# Tuning a nanobody against a viral ACB domain

A phenylalanine stands out among the small alanine and valine side chains on one helix of the ACB domain-containing protein from Florenciella sp. virus SA2. This helix was the main docking site for a 112-residue nanobody. The structures and outcomes that follow are all model predictions, untested by experiment.

Target sequence: MNKSNLENKFDMSCMLIKTLVRPPSDKDLLYLYGMYKQATIGNCNDVEPSKFNMKQHAKWEAWSMKKDIHKSVAMAFYIAKVDEIFVALNKR

Starting nanobody: EVQLVESGGGLVQAGGSLRLSCVASGITSRLNTTAWYRQPPGNERDWVATIIYRYIIDADSVKGRFTVSRDNAKNTLYLQMNSLEPEDTATYYCWDFNKKIWGQGTLVTVSS

Predicted starting complex, target first:
């Protein structure tokens, strides 16, 4: 997949996840958040928040755990997770 | 015991081709999220190419010259390397994102 096709699919996947009537699980949302930040910004440089700020800490951790994944690879992981979520929703 | 074993490295003249294999032993799961990296002499490991389910992504430095493929029946990841250049000289490693394991590597030397 060339770079422009990957980026287009990534953008489409970002839009598609926003169309869900029922949100994905918290685990899937954190995974998508981490890959999104790694794909768009790169490595996390934010200071670790207090563990008492549980939501903020979970988001920081999800992004930090993606350290050193190349931006293109993070895009592909994001796309693949969105595919997985939509496949699961279509099973009855 | 889970292992990744690379093979197919060797000495090749510039402009030549090689096909590397990465065989997963002791694994019953598919190689769904795997990558090739390379370590040039005296340098850090660089990303080469990744396969994530049906998606294949290449580093710009190898685009158009290297092709990643997978044979899940054989638990094998392949790297077809064409139009080799001296800058491609490196030890090539496979990496599994799920198991978080490296292979032991196979040396590719490209002579001028």
């Amino acid at each position: 997949m060339n770079k422009s096709n990957l980026e287009n699919k990534f953008d489409m996947s970002c839009m598609l996840i926003k169309t869900l009537v029922r949100p994905p699980s918290d685990k899937d949302l954190l995974y998508l958040y981490g890959m999104y930040k790694q794909a768009t910004i790169g490595n996390c440089n934010d200071v670790e928040p207090s563990k008492f700020n549980m939501k903020q800490h979970a988001k920081w951790e999800a992004w930090s755990m993606k350290k050193d994944i190349h931006k293109s690879v993070a895009m592909a992981f994001y796309i693949a997770k969105v595919d997985e979520i939509f496949v699961a929703l279509n099973k009855r | 015991e889970v292992q990744l074993v690379e093979s197919g490295g060797g000495l090749v003249q510039a402009g030549g081709s090689l096909r590397l294999s990465c065989v997963a032993s002791g694994i019953t799961s598919r190689l769904n999220t795997t990558a090739w990296y390379r370590q040039p002499p005296g340098n850090e490991r660089d990303w080469v190419a990744t396969i994530i389910y049906r998606y294949i992504i290449d580093a710009d430095s190898v685009k158009g010259r290297f092709t990643v493929s997978r044979d899940n029946a054989k638990n094998t990841l392949y790297l077809q390397m064409n139009s080799l250049e001296p800058e491609d000289t490196a030890t090539y490693y496979c990496w599994d994102f799920n198991k978080k394991i490296w292979g032991q590597g196979t040396l590719v030397t490209v002579s001028s």

Residues are numbered sequentially along each chain, without an antibody numbering scheme. The target's phenylalanine, F77, was flanked by V73, A76 and A80, with charged D83 farther along the helix. The nanobody met this surface through CDR2 (positions 50 to 57), helped by T33 in CDR1, F97 in CDR3 and W47 in the framework.

Each variant was compared with the parent sequence, the best design up to that point. Substitutions always refer to the nanobody.

## T50P + Y53H + F97Y

T50 rested on the target's V73, Y53 grazed A80, and F97 lay against F77. This variant was a far poorer predicted binder, with no reliable pose. Proline may have distorted the strand leading into CDR2, though the other substitutions could also have been responsible.

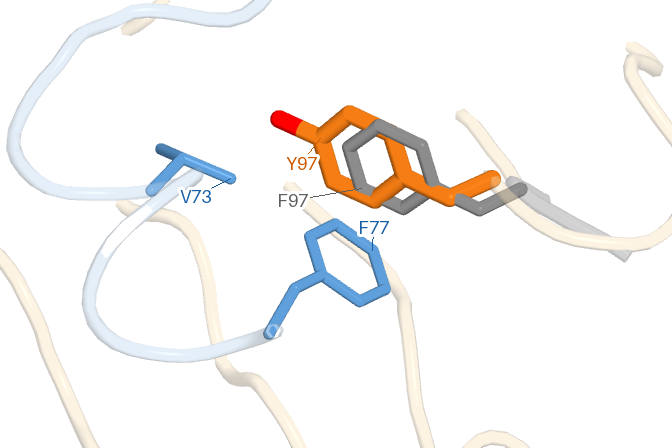
F97Y near target V73 and F77, with the old side chain gray, the new one orange and target residues blue. Each close-up shows one of several predicted models, with close polar atoms joined by dashes; a bond that most other predictions lack is treated as absent in the text.

## Y55G + I57V + F97L

Y55 covered the target's M1, I79, A80 and D83, hydrogen-bonding to the last. I57 touched S72 and A76, and F97 touched F77. The variant scored far below the parent sequence and could not be placed confidently. All three side chains shrank, with glycine probably giving up the most packing.

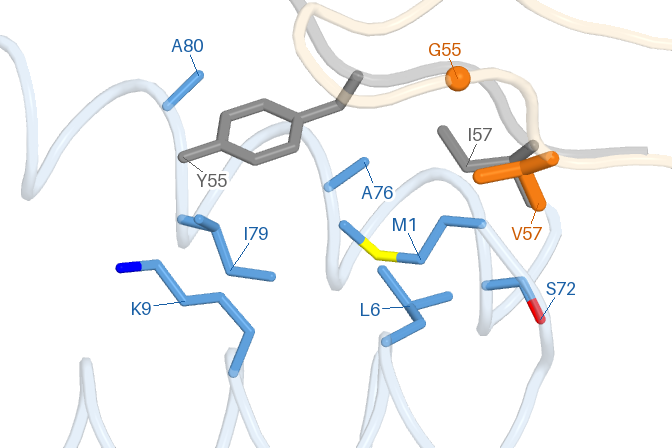
Y55G and I57V overlaid on the parent's pose, near target M1, S72, A76, I79 and A80.

## T50D + Y55R + F97Y

T50, Y55 and F97 sat against target V73, the I79/A80 patch and F77, respectively. The predicted effect was strongly negative, and docking became uncertain. Charges beside nonpolar surface may have cost too much to strip of water.

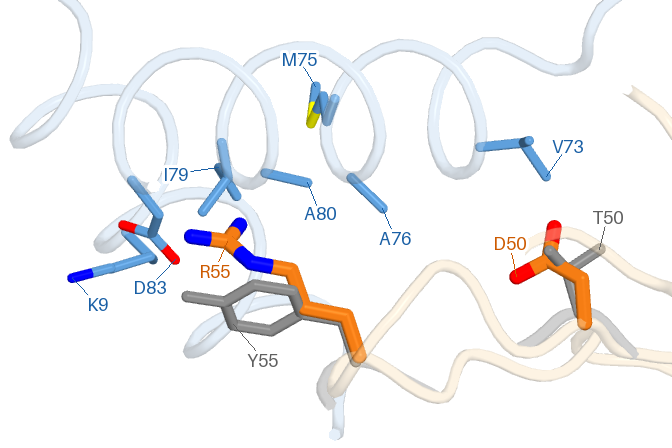
Y55R and T50D overlaid on the parent's pose, near target V73, I79, A80 and D83.

## Y55F + I57E + F97Y

Y55 hydrogen-bonded to the target's D83, I57 leaned on S72 and A76, and F97 met F77. This combination underperformed badly in silico, yielding no dependable complex. Phenylalanine keeps the ring but cannot make that hydrogen bond, while glutamate replaces hydrocarbon with charge. Either could have mattered.

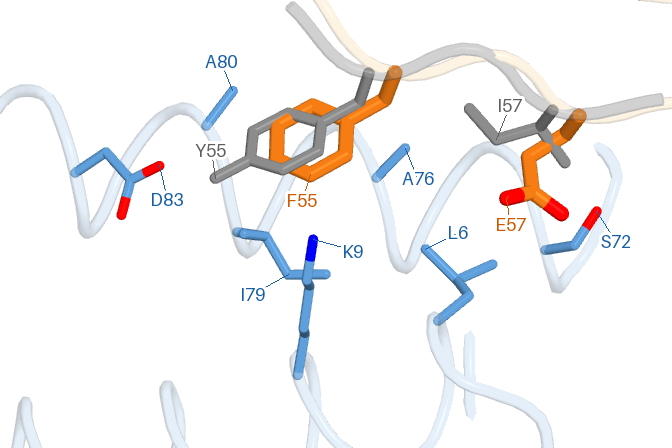
Y55F and I57E near target S72, A76, I79, A80 and D83.

## Y53I + F97L

Y53 only brushed the target's A80, whereas F97 pressed against F77. The variant scored far lower and lacked a convincing pose. Leucine may be a weak substitute for an aromatic partner to F77, although Y53 could also help shape CDR2.

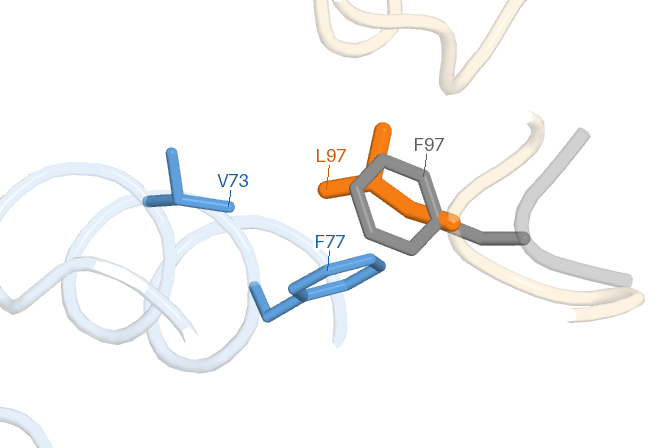
F97L beside target V73 and F77.

## I52V + R54H + Y55V

I52 contacted the target's A76 and F77. R54 formed a salt bridge with D83, next to Y55's hydrogen bond, but also sat near the like-charged K9. The result was a much poorer predicted binder with no settled orientation. Valine cannot hydrogen-bond through its side chain and histidine is mostly neutral, so the hold on D83 probably suffered.

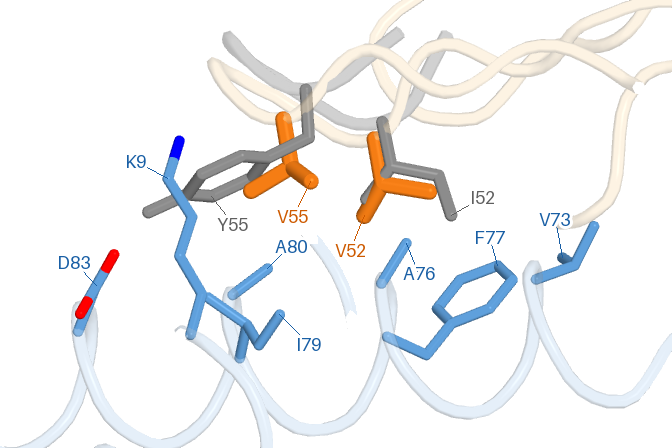
Y55V and I52V near target A76, F77, I79, A80 and D83.

## Y55R + I57Y

Y55 spanned the target's I79, A80 and D83, while I57 lay over S72 and A76. The predicted effect was sharply negative, leaving the pose unresolved. Arginine could in principle pair with D83, but may pack less well than a ring, and tyrosine may have crowded position 57.

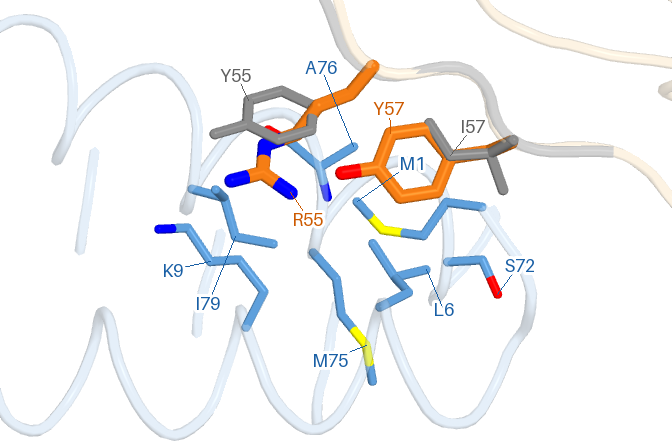
Y55R and I57Y overlaid on the parent's pose, near target L6, K9, S72, A76 and I79.

## Y53E + R54H + Y55L

Y53 skimmed the target's A80, and R54 and Y55 both engaged D83. This variant fell far below the parent sequence, without a trustworthy binding mode. Removing both partners of the aspartate while adding a negative charge plausibly made the loop a poor match.

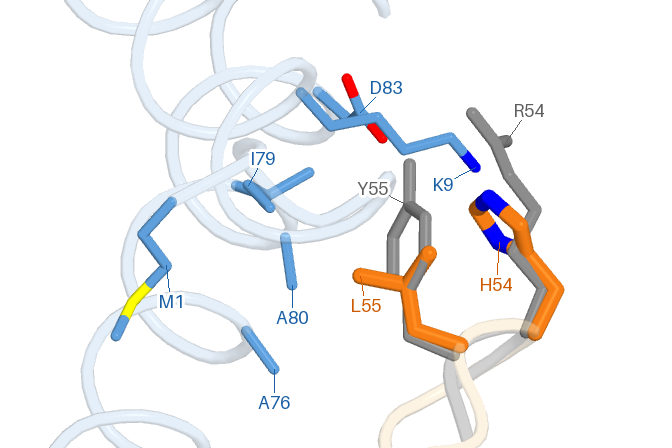
Y55L and R54H near target K9, I79, A80 and D83.

## T50I + R54D

T50 touched the target's V73, and R54 paired with D83. The pair underperformed heavily in silico, and no clear pose emerged. Charge reversal near D83 is a likely cause, though the larger isoleucine was not tried alone.

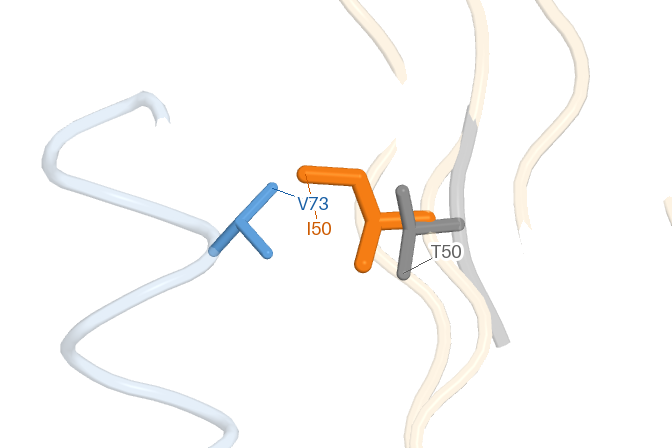
T50I overlaid on the parent's pose, beside target V73.

## R30S + T33Q + I57V

R30, in CDR1, had no lasting target contact. T33 touched F77, and I57 touched S72 and A76. This variant was a better predicted binder and became the parent sequence.

S30 remained off the interface and Q33 still met F77. V57 contacted L6 and S72 instead of A76 and S72, while Y55 lost its contact with the target's M1. The shorter valine may have let CDR2 settle differently, but the gain cannot be assigned to one substitution. I57V had also appeared with Y55G + F97L, so those partners now looked the likelier cause of that loss.

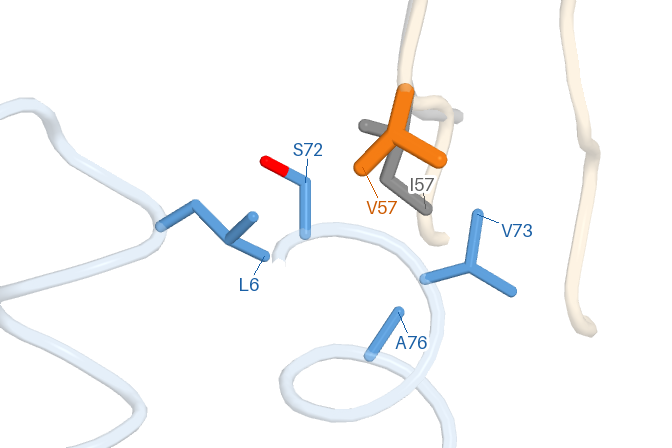
I57V near target L6, S72, V73 and A76.

## V57L + F97I

V57 sat against the target's L6 and S72, and F97 against F77. The variant scored far below the new parent sequence, with its placement in doubt. Both positions stayed hydrophobic, suggesting that side-chain shape mattered too.

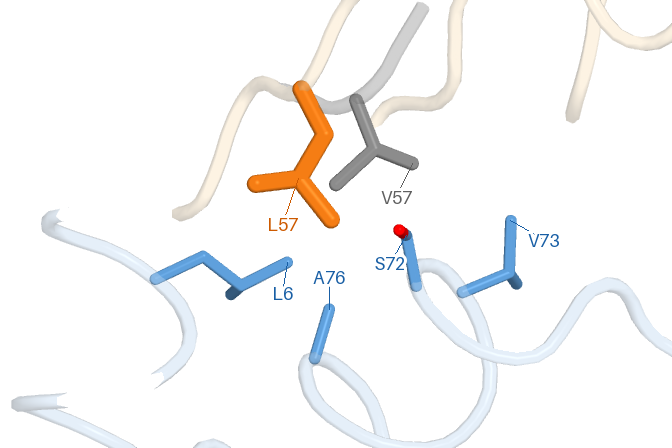
V57L near target L6, S72, V73 and A76.

## I52T + Y53D

I52 covered the target's A76 and F77, while Y53 made only glancing contact with A80. The predicted effect was strongly negative, and no credible pose remained. A hydroxyl and a carboxylate probably suited this nonpolar stretch poorly.

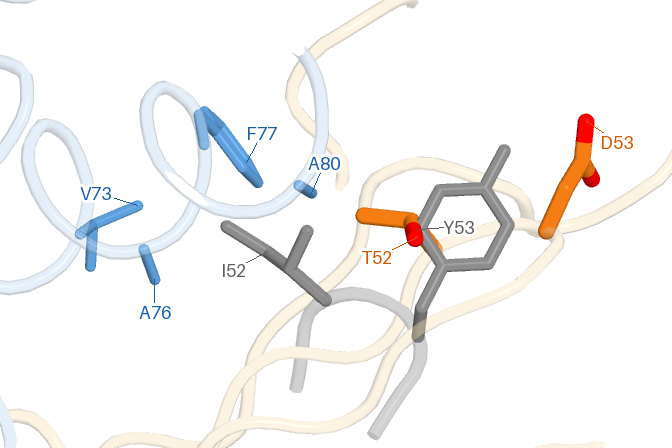
I52T and Y53D near target V73, A76, F77 and A80.

## T34V + I52V

T34, in CDR1, made no consistent target contact, and I52 rested on A76 and F77. This pair outperformed the parent sequence in silico and was carried forward.

V34 stayed away from the target and V52 kept the same partners, so the contacts do not explain the gain. Valine favors β-strands and may have steadied the nanobody. The result also suggested that R54H + Y55V accounted for the earlier loss involving I52V.

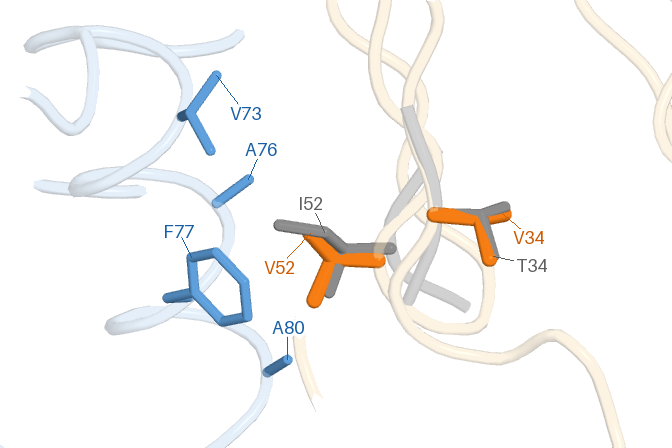
I52V and T34V, with target V73, A76, F77 and A80.

## R54S + Y55S

R54 held its salt bridge to the target's D83. Y55 hydrogen-bonded to that residue and packed against it, K9, I79 and A80. The double serine was a far poorer predicted binder. S54 had no persistent contact, and S55 merely grazed L6 and A76. Serine was apparently too short to replace either side chain.

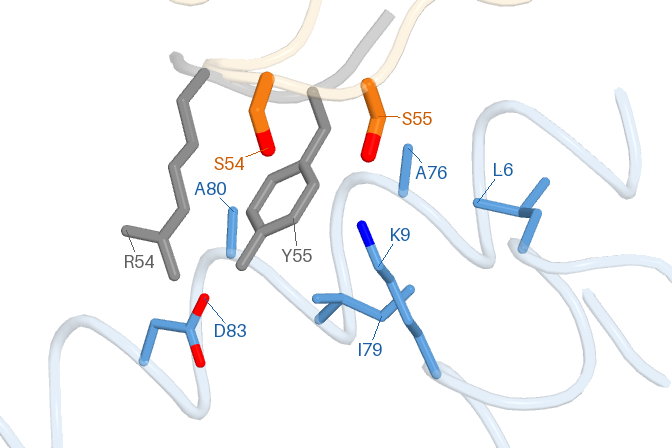
Y55S and R54S near target L6, K9, A76, I79, A80 and D83.

## Y55I + V57I

Y55 reached across the target's K9, I79, A80 and D83, while V57 now touched L6, S72 and V73. The variant scored below the parent sequence.

I57 kept valine's contacts, and F97 gained one with V73. However, I55 packed only against A76 and I79, and both the hydrogen bond and R54's salt bridge to D83 disappeared. Tyrosine may therefore help position the neighboring arginine, although reverting position 57 could have contributed.

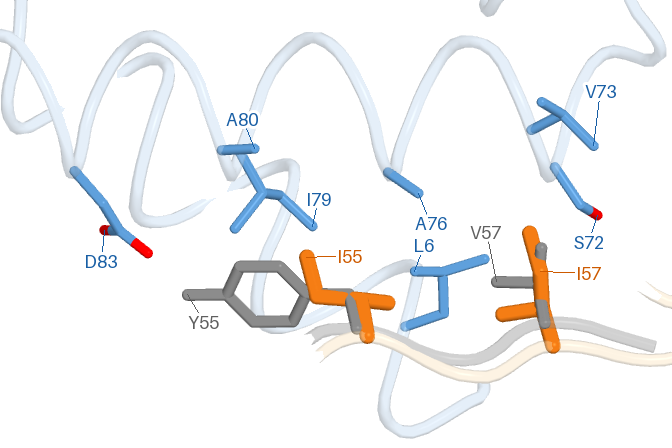
Y55I and V57I near target L6, S72, V73, A76, I79 and D83.

## T50N + Y53W + R54H

T50 lay on the target's V73, Y53 lightly touched A80, and R54 paired with D83. This set underperformed by a wide margin in silico and gave no reliable pose. Losing arginine's charge may have hurt, as might a more polar residue against V73 or a bulkier ring in the loop.

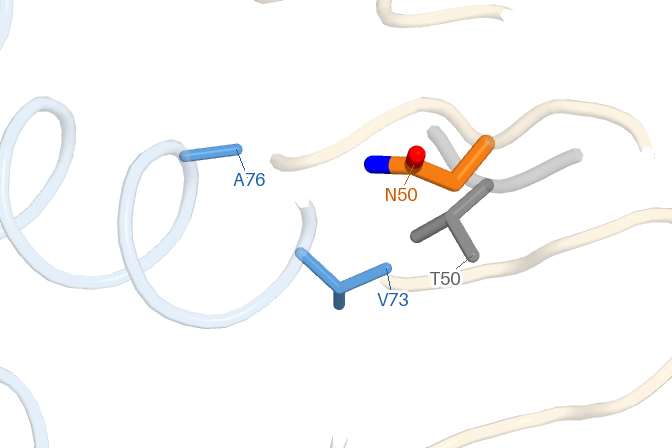
T50N beside target V73 and A76.

## Q33S + V52Y + F97V

Q33, V52 and F97 all contacted the target's F77, with V52 also touching A76. The predicted effect was heavily negative, and the docking was again uncertain. Shrinking two side chains while enlarging the third likely disrupted the fit around F77.

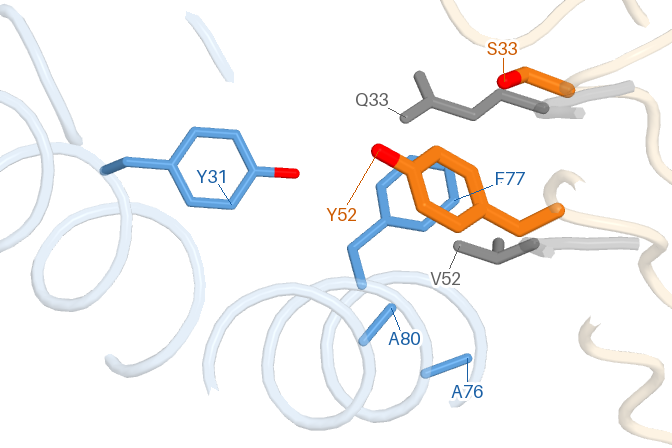
V52Y and Q33S near target Y31, A76, F77 and A80.

## What this target wants

The best design carried R30S + T33Q + T34V + I52V + I57V. It was a far better predicted binder than the starting nanobody, with a confidently modelled interface.

Final nanobody: EVQLVESGGGLVQAGGSLRLSCVASGITSSLNQVAWYRQPPGNERDWVATIVYRYIVDADSVKGRFTVSRDNAKNTLYLQMNSLEPEDTATYYCWDFNKKIWGQGTLVTVSS

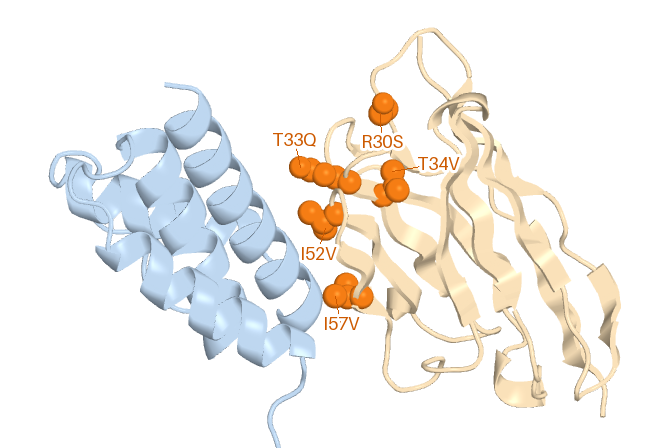
The final complex, with the target pale blue, the nanobody pale orange and the substituted side chains as orange spheres.

The predictions favor surrounding the target's F77 with the nanobody's Q33, V52 and aromatic F97. They favor compact hydrophobic side chains at positions 52 and 57, with V57 lying against target L6, S72 and V73. The nanobody's T50 also covers V73, as does W47, which reaches H70 and was never varied.

Farther along the helix, the predictions favor R54 and Y55 together. Arginine supplies a salt bridge to the target's D83, while tyrosine combines a hydrogen bond to it with packing over I79 and A80.

Every variant that replaced T50, Y53, R54, Y55 or F97 was a poorer predicted binder, although substitutions always came in groups, leaving individual blame uncertain. The models argue against adding charge over the nonpolar patch, putting large rings at 52 or 57, or giving up the contacts with D83.